The target was a phage DNA packaging protein from Eubacteriales.

Target sequence: MAEISAELINSAKGWLRIGSRDEEIRQVVEACLMDLLIGGVVKVDPEDPLIQQALKLYLKSQFGYDSNAETFGQAYEHLKAALALCGDYNRR

Starting nanobody, numbered sequentially along the chain: QVQLVESGGGLVQAGGSLRLSCAASESISSINALGWFRQAPGPEREFVATIITAVGKTYYRNSVKGRFTISRDNAKNTVYLQMNNMKPEDTAVYYCAALYLTSSGIYTMEDYWGQGTQVTVSS

Folding the sequences together gives this model.
């Protein structure tokens, strides 16, 4: 079972502007990574800028503090679909 | 290595309902995602439904959305597929899958499968 690095958790906290809730954030990061993999995005590199953008959008959709959560969720689904069709991301 | 055992398959009339069960040999709360796939008498295994365990989010193949429901019972280490308003095109062998997040520099997925249970929908 993979561990989510402290660096990624800290990045996620920065994207959300949250100083706590590390375990909750970890679970949502894990869920996003699984969602990408199930959806056919199979080269999920946590240092890749588009993977980071997907994580950012997903996290903002799940931790949404305002009316923009649905918009972030739609953007995430759009990016996921695009990555799943891109050869750089859908091949092992 | 997790072992998965499906049950609850059988013959049902069109419009009927059936509930599949998948018992896991490990705690299902430790599995990153659980899912159901099916293989009709044609060549390809197709996605039916998944649940991502950490957040409980579910996904469905469009042709089953609104008719099928994936759920779980952590105390029984069991995931379920409730199939309502069944159609002849739902006829297939149904497989339970356990999906684990893995890492070796990048994130990848490891999958484990049950042996399947036959579902047949007569018209």
């Amino acid at each position: 079972m993979a561990e989510i690095s402290a660096e990624l958790i800290n990045s996620a906290k920065g994207w959300l502007r949250i100083g706590s809730r590390d375990e909750e954030i970890r679970q949502v990061v894990e869920a996003c990574l699984m969602d990408l993999l199930i959806g056919g995005v199979v080269k999920v590199d946590p240092e890749d800028p588009l993977i980071q953008q997907a994580l950012k959008l997903y996290l903002k959709s799940q931790f949404g503090y305002d009316s923009n959560a649905e918009t972030f969720g739609q953007a995430y689904e759009h990016l996921k679909a695009a990555l799943a069709l891109c050869g750089d991301y859908n091949r092992r | 290595q997790v072992q998965l055992v499906e049950s609850g398959g059988g013959l049902v009339q069109a419009g009927g309902s059936l509930r599949l069960s998948c018992a896991a040999s490990e705690s299902i709360s430790s599995i990153n995602a659980l899912g159901w796939f099916r293989q009709a008498p044609g060549p390809e295994r197709e996605f039916v439904a998944t649940i991502i365990t950490a957040v409980g989010k579910t996904y469905y193949r469009n042709s089953v959305k609104g008719r099928f429901t994936i759920s779980r019972d952590n105390a029984k280490n069991t995931v379920y597929l409730q199939m309502n308003n069944m159609k002849p095109e739902d006829t297939a062998v149904y497989y339970c899958a356990a999906l684990y997040l893995t890492s070796s520099g990048i994130y990848t997925m490891e999958d484990y499968w049950g042996q399947g249970t036959q579902v047949t929908v007569s018209s």

All structures and outcomes described here were computed, and none was measured.

Were the binder to take on S30→D + N32→D + Y59→F + L101→W, the predicted result would be a large loss of binding. The variant could not be placed reliably on the target. In the starting design, N32 in CDR1 and Y59 in CDR2 hydrogen-bonded to target E30 and D35 respectively, while L101 in CDR3 lay against target A2, L33 and M34. An aspartate facing E30, a missing hydroxyl or an oversized ring could each have contributed.

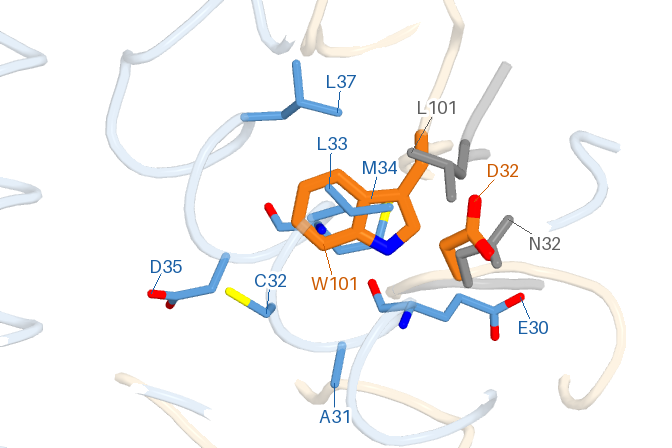
L101→W and N32→D laid onto the earlier pose near target E30, L33 and M34, with old side chains gray, new ones orange and target residues blue. These views use one predicted model apiece and draw its polar contacts as dashes; some don't hold up in repeat predictions, and the text doesn't count them.

Computationally, the binder carrying G105→F bound unfavorably compared with the reference, still the starting design. This CDR3 glycine had grazed target D45 and P46, and the phenylalanine found no lasting partner. Although binder I52 gained contact with target I38, the loop may have needed glycine's small size or flexibility.

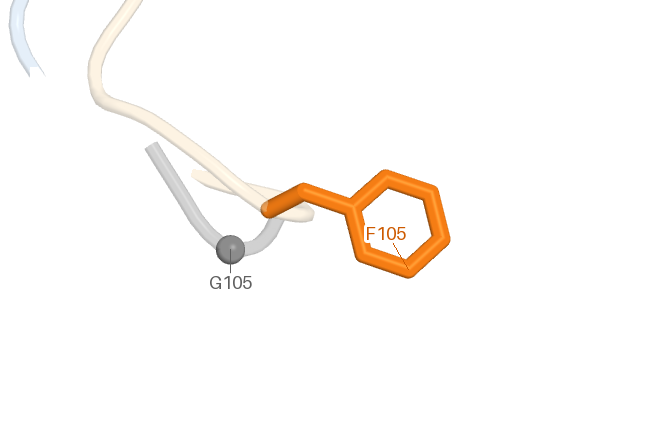
G105→F, with no target residue near enough to show.

The predicted verdict on Y100→F was strongly destabilizing for binding. The CDR3 tyrosine had only brushed target M34, yet without its hydroxyl the binder shifted and its Y107 stopped resting on target V44. Y100 may have supported the loop's shape, a role that its slight target contact would not reveal.

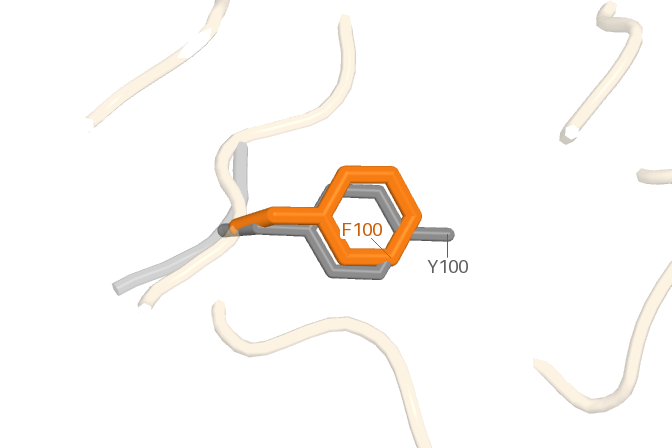
Y100→F, with the old binder laid onto the new pose and no target residue within drawing range.

What L99→F + I106→R + Y107→E + T108→Q did to predicted binding was reduce it sharply. In CDR3, position 99 moved from target I38 to M34, and R106 put a positive charge beside target K43, where isoleucine had packed. E107 still touched target V44 and P46 but lost the tyrosine's contacts with A2, I4 and L33 and its backbone hydrogen bond to V44. Binder M109 also left target L37. Charge seemed a poor replacement for this nonpolar packing, though no substitution was isolated.

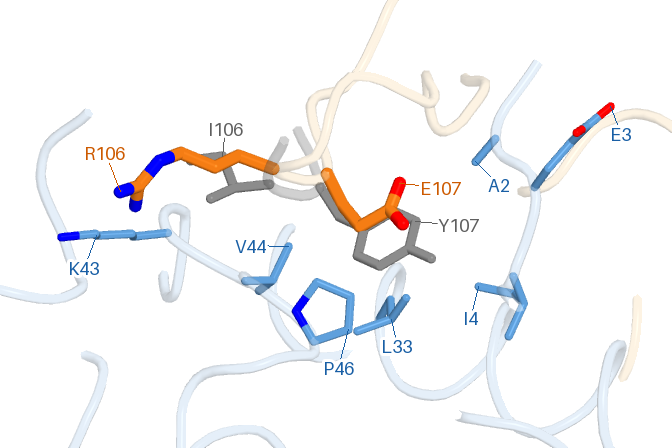
Y107→E and I106→R among target I4, L33, K43, V44 and P46.

Per the model, N32→K probably lowered affinity greatly, and no dependable pose emerged. The asparagine had hydrogen-bonded to target E30 while lying against M34. Lysine might seem a natural partner for a glutamate, but the site apparently needed the geometry of a short, neutral amide.

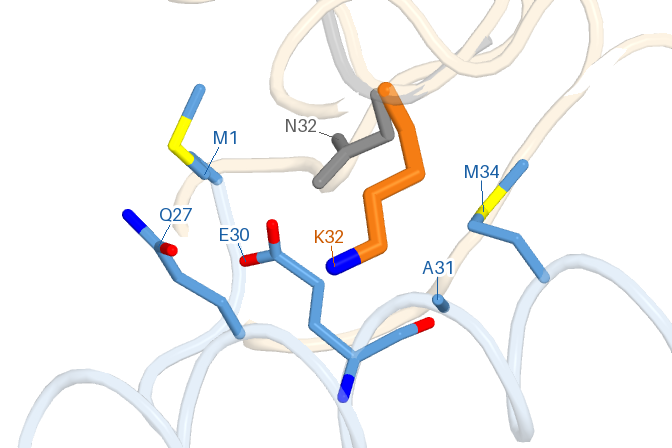
N32→K laid onto the earlier pose beside target E30 and M34.

Given D111→E, the binder was predicted to bind better, and this variant became the reference. Neither acid held a steady contact with the target from this CDR3 position, so the contacts did not explain the gain.

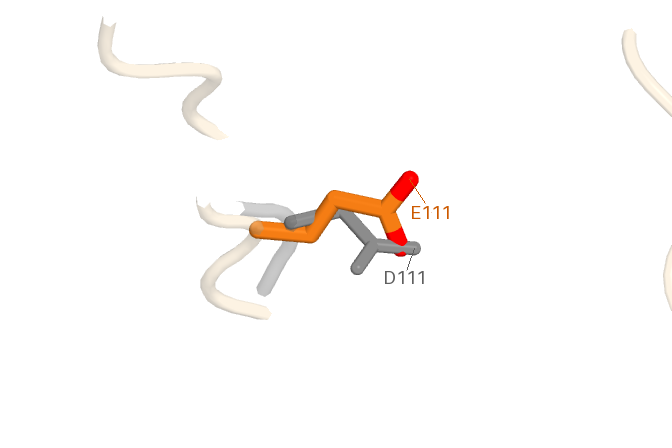
D111→E, with no target residue close enough to appear.

Computationally, the binder carrying T53→R bound favorably compared with the reference and replaced it. The CDR2 threonine had made no persistent contact, whereas arginine reached target E30 and formed a salt bridge, which apparently outweighed the like charge of target R26 nearby. Binder N32 regained its hydrogen bond to E30, and binder Y107 gained one to the backbone of target S5. Some contacts faded, including a salt bridge from binder K57 to target E77.

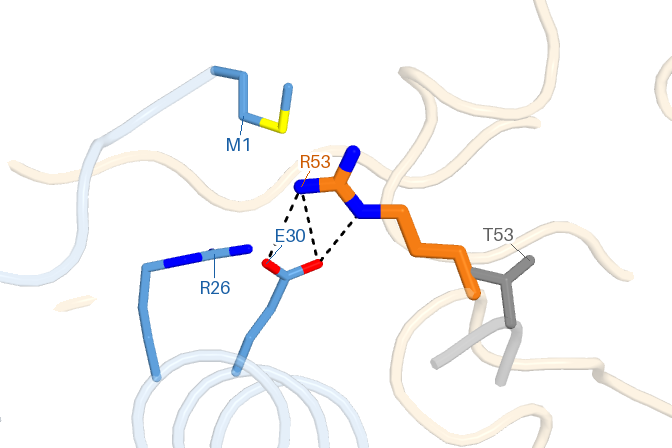
T53→R beside target R26 and E30.

For T102→I, the computed verdict was neutral for binding, and the reference stood. Both side chains only skimmed target A2, so this CDR3 position seemed to offer little surface for a more hydrophobic residue to bury.

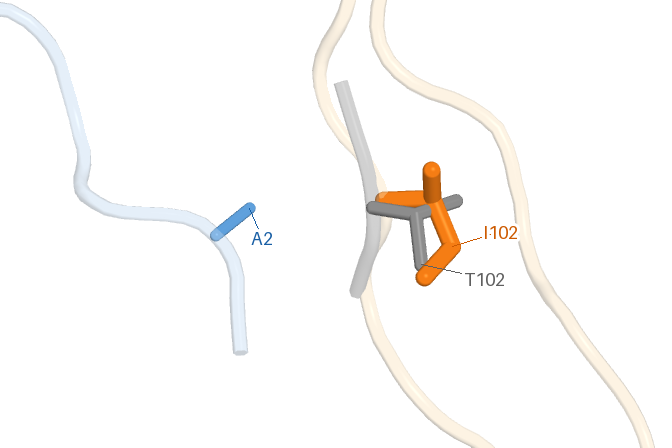
T102→I next to target A2.

S30→T + I52→V + Y59→E + Y107→F did essentially nothing to predicted binding and was not kept. V52 held target A31 and M34 but no longer reached D35 or I38. E59 gave up the hydrogen bond to target D35 and sat near the like charges of D35 and E77. F107 lost the bond to target S5 but retained the backbone bond to V44 and the packing around it, adding A2 and I4. Gains and losses may have cancelled, but the hydroxyls at binder positions 59 and 107 appeared dispensable in this combination.

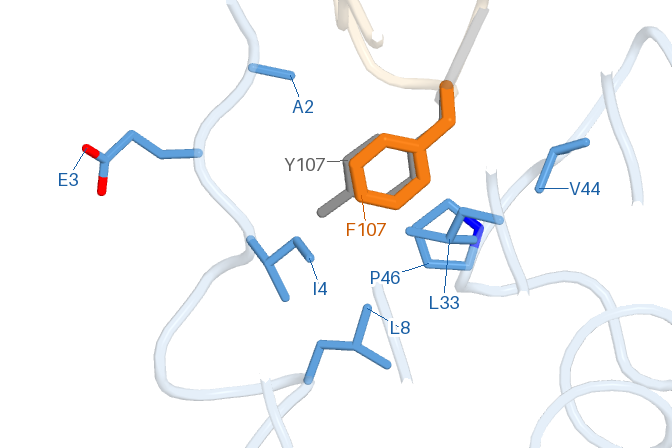
Y107→F among target A2, I4, L8, L33, V44 and P46.

According to the model, R53→N probably lowered affinity. The salt bridge to target E30 vanished, and asparagine, like the original threonine, made no steady contact. Neighboring contacts partly reverted to their earlier arrangement. This supported the inference that position 53 benefited from a long, positive side chain.

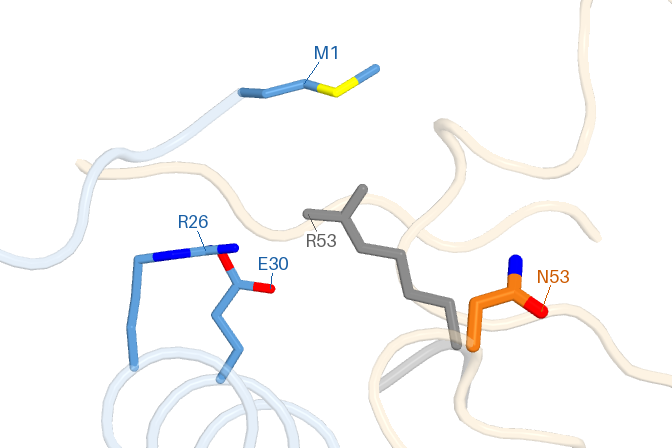
R53→N near target R26 and E30.

With I106→V, the predicted result was no real change in binding, so isoleucine stayed. Valine still lay against target K43 and D45, although both it and binder Y107 lost their packing against target V44. A slightly smaller branched side chain evidently sufficed here.

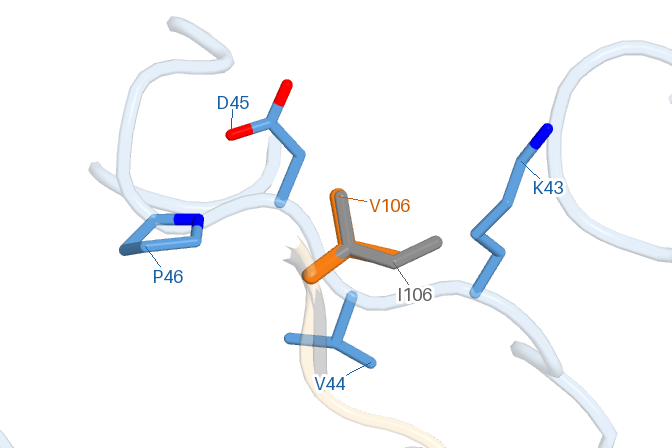
I106→V alongside target K43, V44 and D45.

Computationally, the binder carrying A33→L bound far less favorably than the reference. The CDR1 alanine had scarcely reached target M34 and I38, and leucine packed against both. However, binder T50 lost target I38, and binder I52 lost M34 and D35. The larger residue probably crowded out neighbors that already covered this patch well.

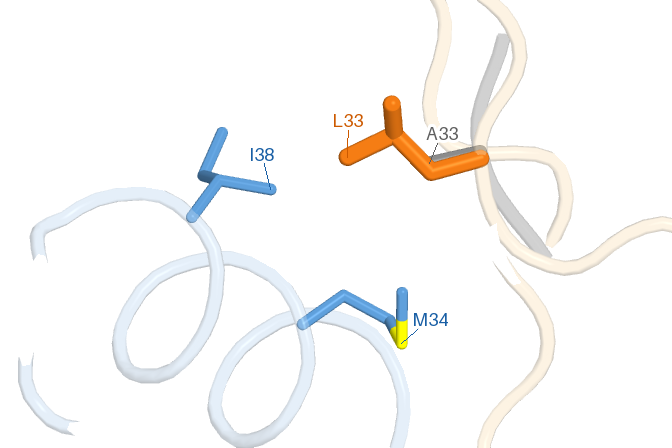
A33→L facing target M34 and I38.

The model's verdict on T102→V was neutral for binding, leaving the reference unchanged. Like threonine and isoleucine, valine made only glancing contact with target A2, again suggesting a tolerant position at the interface edge.

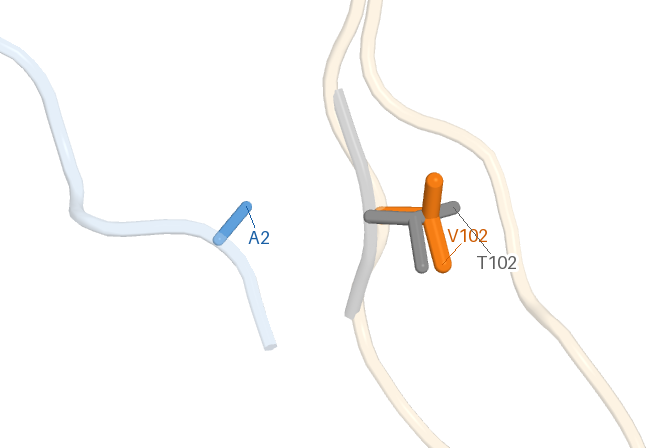
T102→V next to target A2.

The effect of T108→E on predicted binding was essentially nil, and it was not carried forward. The CDR3 threonine had brushed target L37 and V42. Glutamate also grazed target K43 but formed no salt bridge, so mere proximity to an opposite charge seemed to bring no benefit.

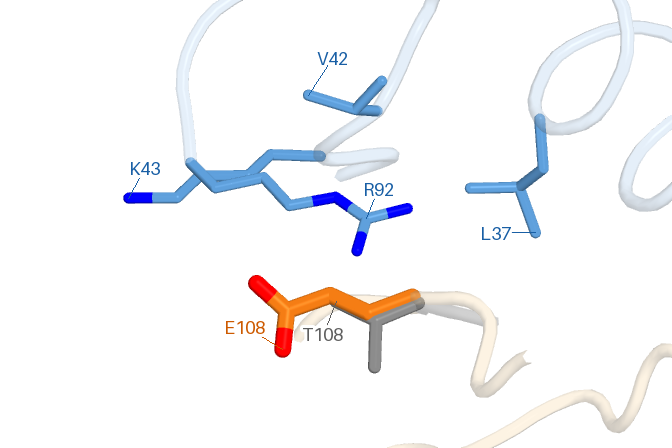
T108→E near target L37, V42, K43 and R92.

Per the model, N32→K + I52→F + T102→W + Y107→W probably cut affinity severely. No credible pose was found. Larger rings replaced I52, which had fitted against target A31, M34, D35 and I38, and Y107, which had nestled among target L8, L33, V44 and P46. Crowding was plausible, but N32→K had already abolished the pose alone, so little could be concluded about the aromatic substitutions.

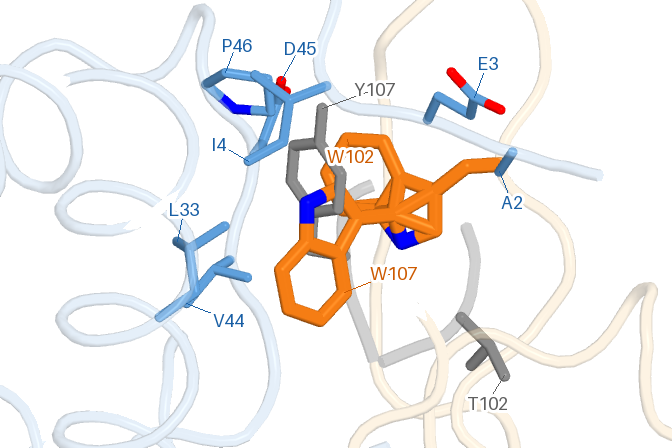
Y107→W and T102→W near target A2, I4, L33, V44 and P46.

Were the binder to carry L101→Q, a large loss of binding would be expected. The model again settled on no reliable pose. Leucine had packed against target L33 and M34 while its backbone hydrogen-bonded to that of target A2. Glutamine could in principle make the same backbone bond, so the likelier problem was a polar amide on a hydrophobic patch.

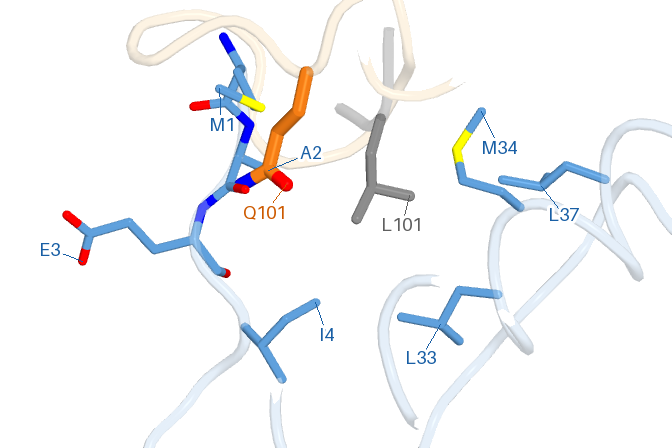
L101→Q laid onto the earlier pose near target A2, L33 and M34.

Computationally, the binder carrying S30→G + N32→Q + L101→G + Y107→K compared very unfavorably with the reference and had no well-defined pose. The substitutions lengthened the amide that had bonded to target E30, removed the leucine from target L33 and M34, and put a charge in the tyrosine's largely nonpolar site. Any of these could have been responsible.

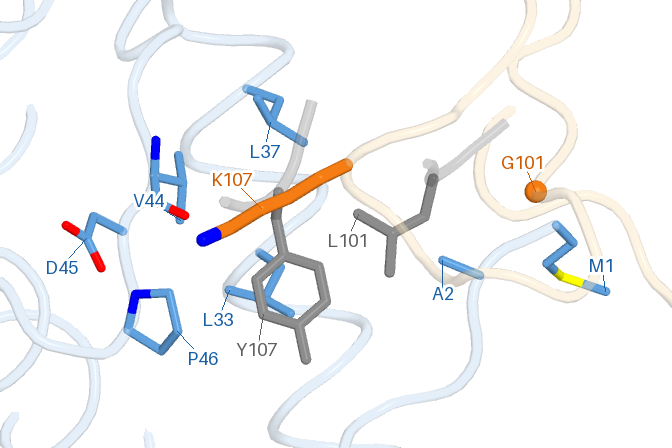
Y107→K and L101→G laid onto the earlier pose near target L33, L37, V44 and P46.

The predicted verdict on V55→I + K57→R + Y59→S + T102→V was stabilizing for binding, and the variant became the reference. In CDR2, I55 packed against target Q27, V28 and A31, which valine had only grazed. K57 had lacked a steady partner, whereas R57 formed salt bridges with target D35 and E77 and lay against Y58, despite target K80 nearby. S59 gave up the tyrosine's hydrogen bond to D35, perhaps making room for the arginine. Binder E111 also gained a salt bridge to target R92. T102→V had been neutral alone, which pointed to the CDR2 substitutions without separating their contributions.

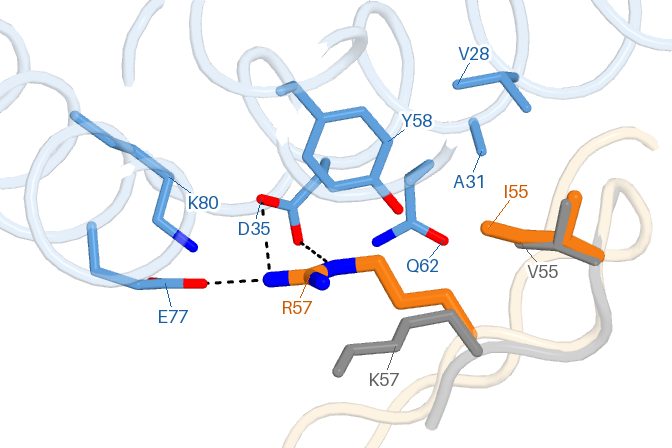
V55→I and K57→R among target V28, A31, D35, Y58, E77 and K80.

This last variant was the best overall, carrying T53→R + V55→I + K57→R + Y59→S + T102→V + D111→E. It was predicted to bind far better than the starting design, with a confidently modelled interface.

Final sequence: QVQLVESGGGLVQAGGSLRLSCAASESISSINALGWFRQAPGPEREFVATIIRAIGRTSYRNSVKGRFTISRDNAKNTVYLQMNNMKPEDTAVYYCAALYLVSSGIYTMEEYWGQGTQVTVSS

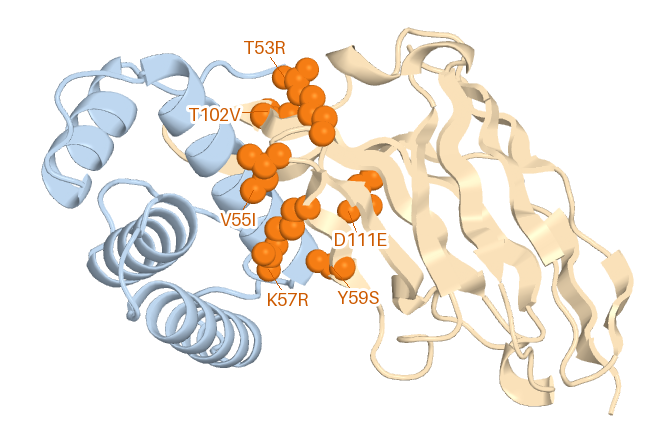
The final complex, with the target pale blue, the binder pale orange and side chains that differ from the start as orange spheres.

The predictions favored a binder that covered the target's helical face from Q27 to I38 with fitted, mostly nonpolar side chains. Binder T50, I52, A54, I55, L99, L101 and M109 provided that cover, with leucine at 101 much preferred to glutamine. Position 107 suited tyrosine or phenylalanine against target L8, L33 and P46, and position 106 suited isoleucine or valine. The backbones of binder residues 101 and 107 bonded to target A2 and V44 respectively.

The target's acidic residues favored precisely placed partners: binder N32 and R53 for target E30 and, on less direct evidence, binder R57 for target D35 and E77. Glutamate was preferred to aspartate at binder position 111, while positions 102 and 108 tolerated the substitutions tried there alone. The predictions argued against lysine at binder position 32, bulk at 33 or 105, removing the hydroxyl of Y100 and, more tentatively, charge at 106 or 107. A33, Y100 and G105 hardly touched the target, yet replacing any of them weakened predicted binding.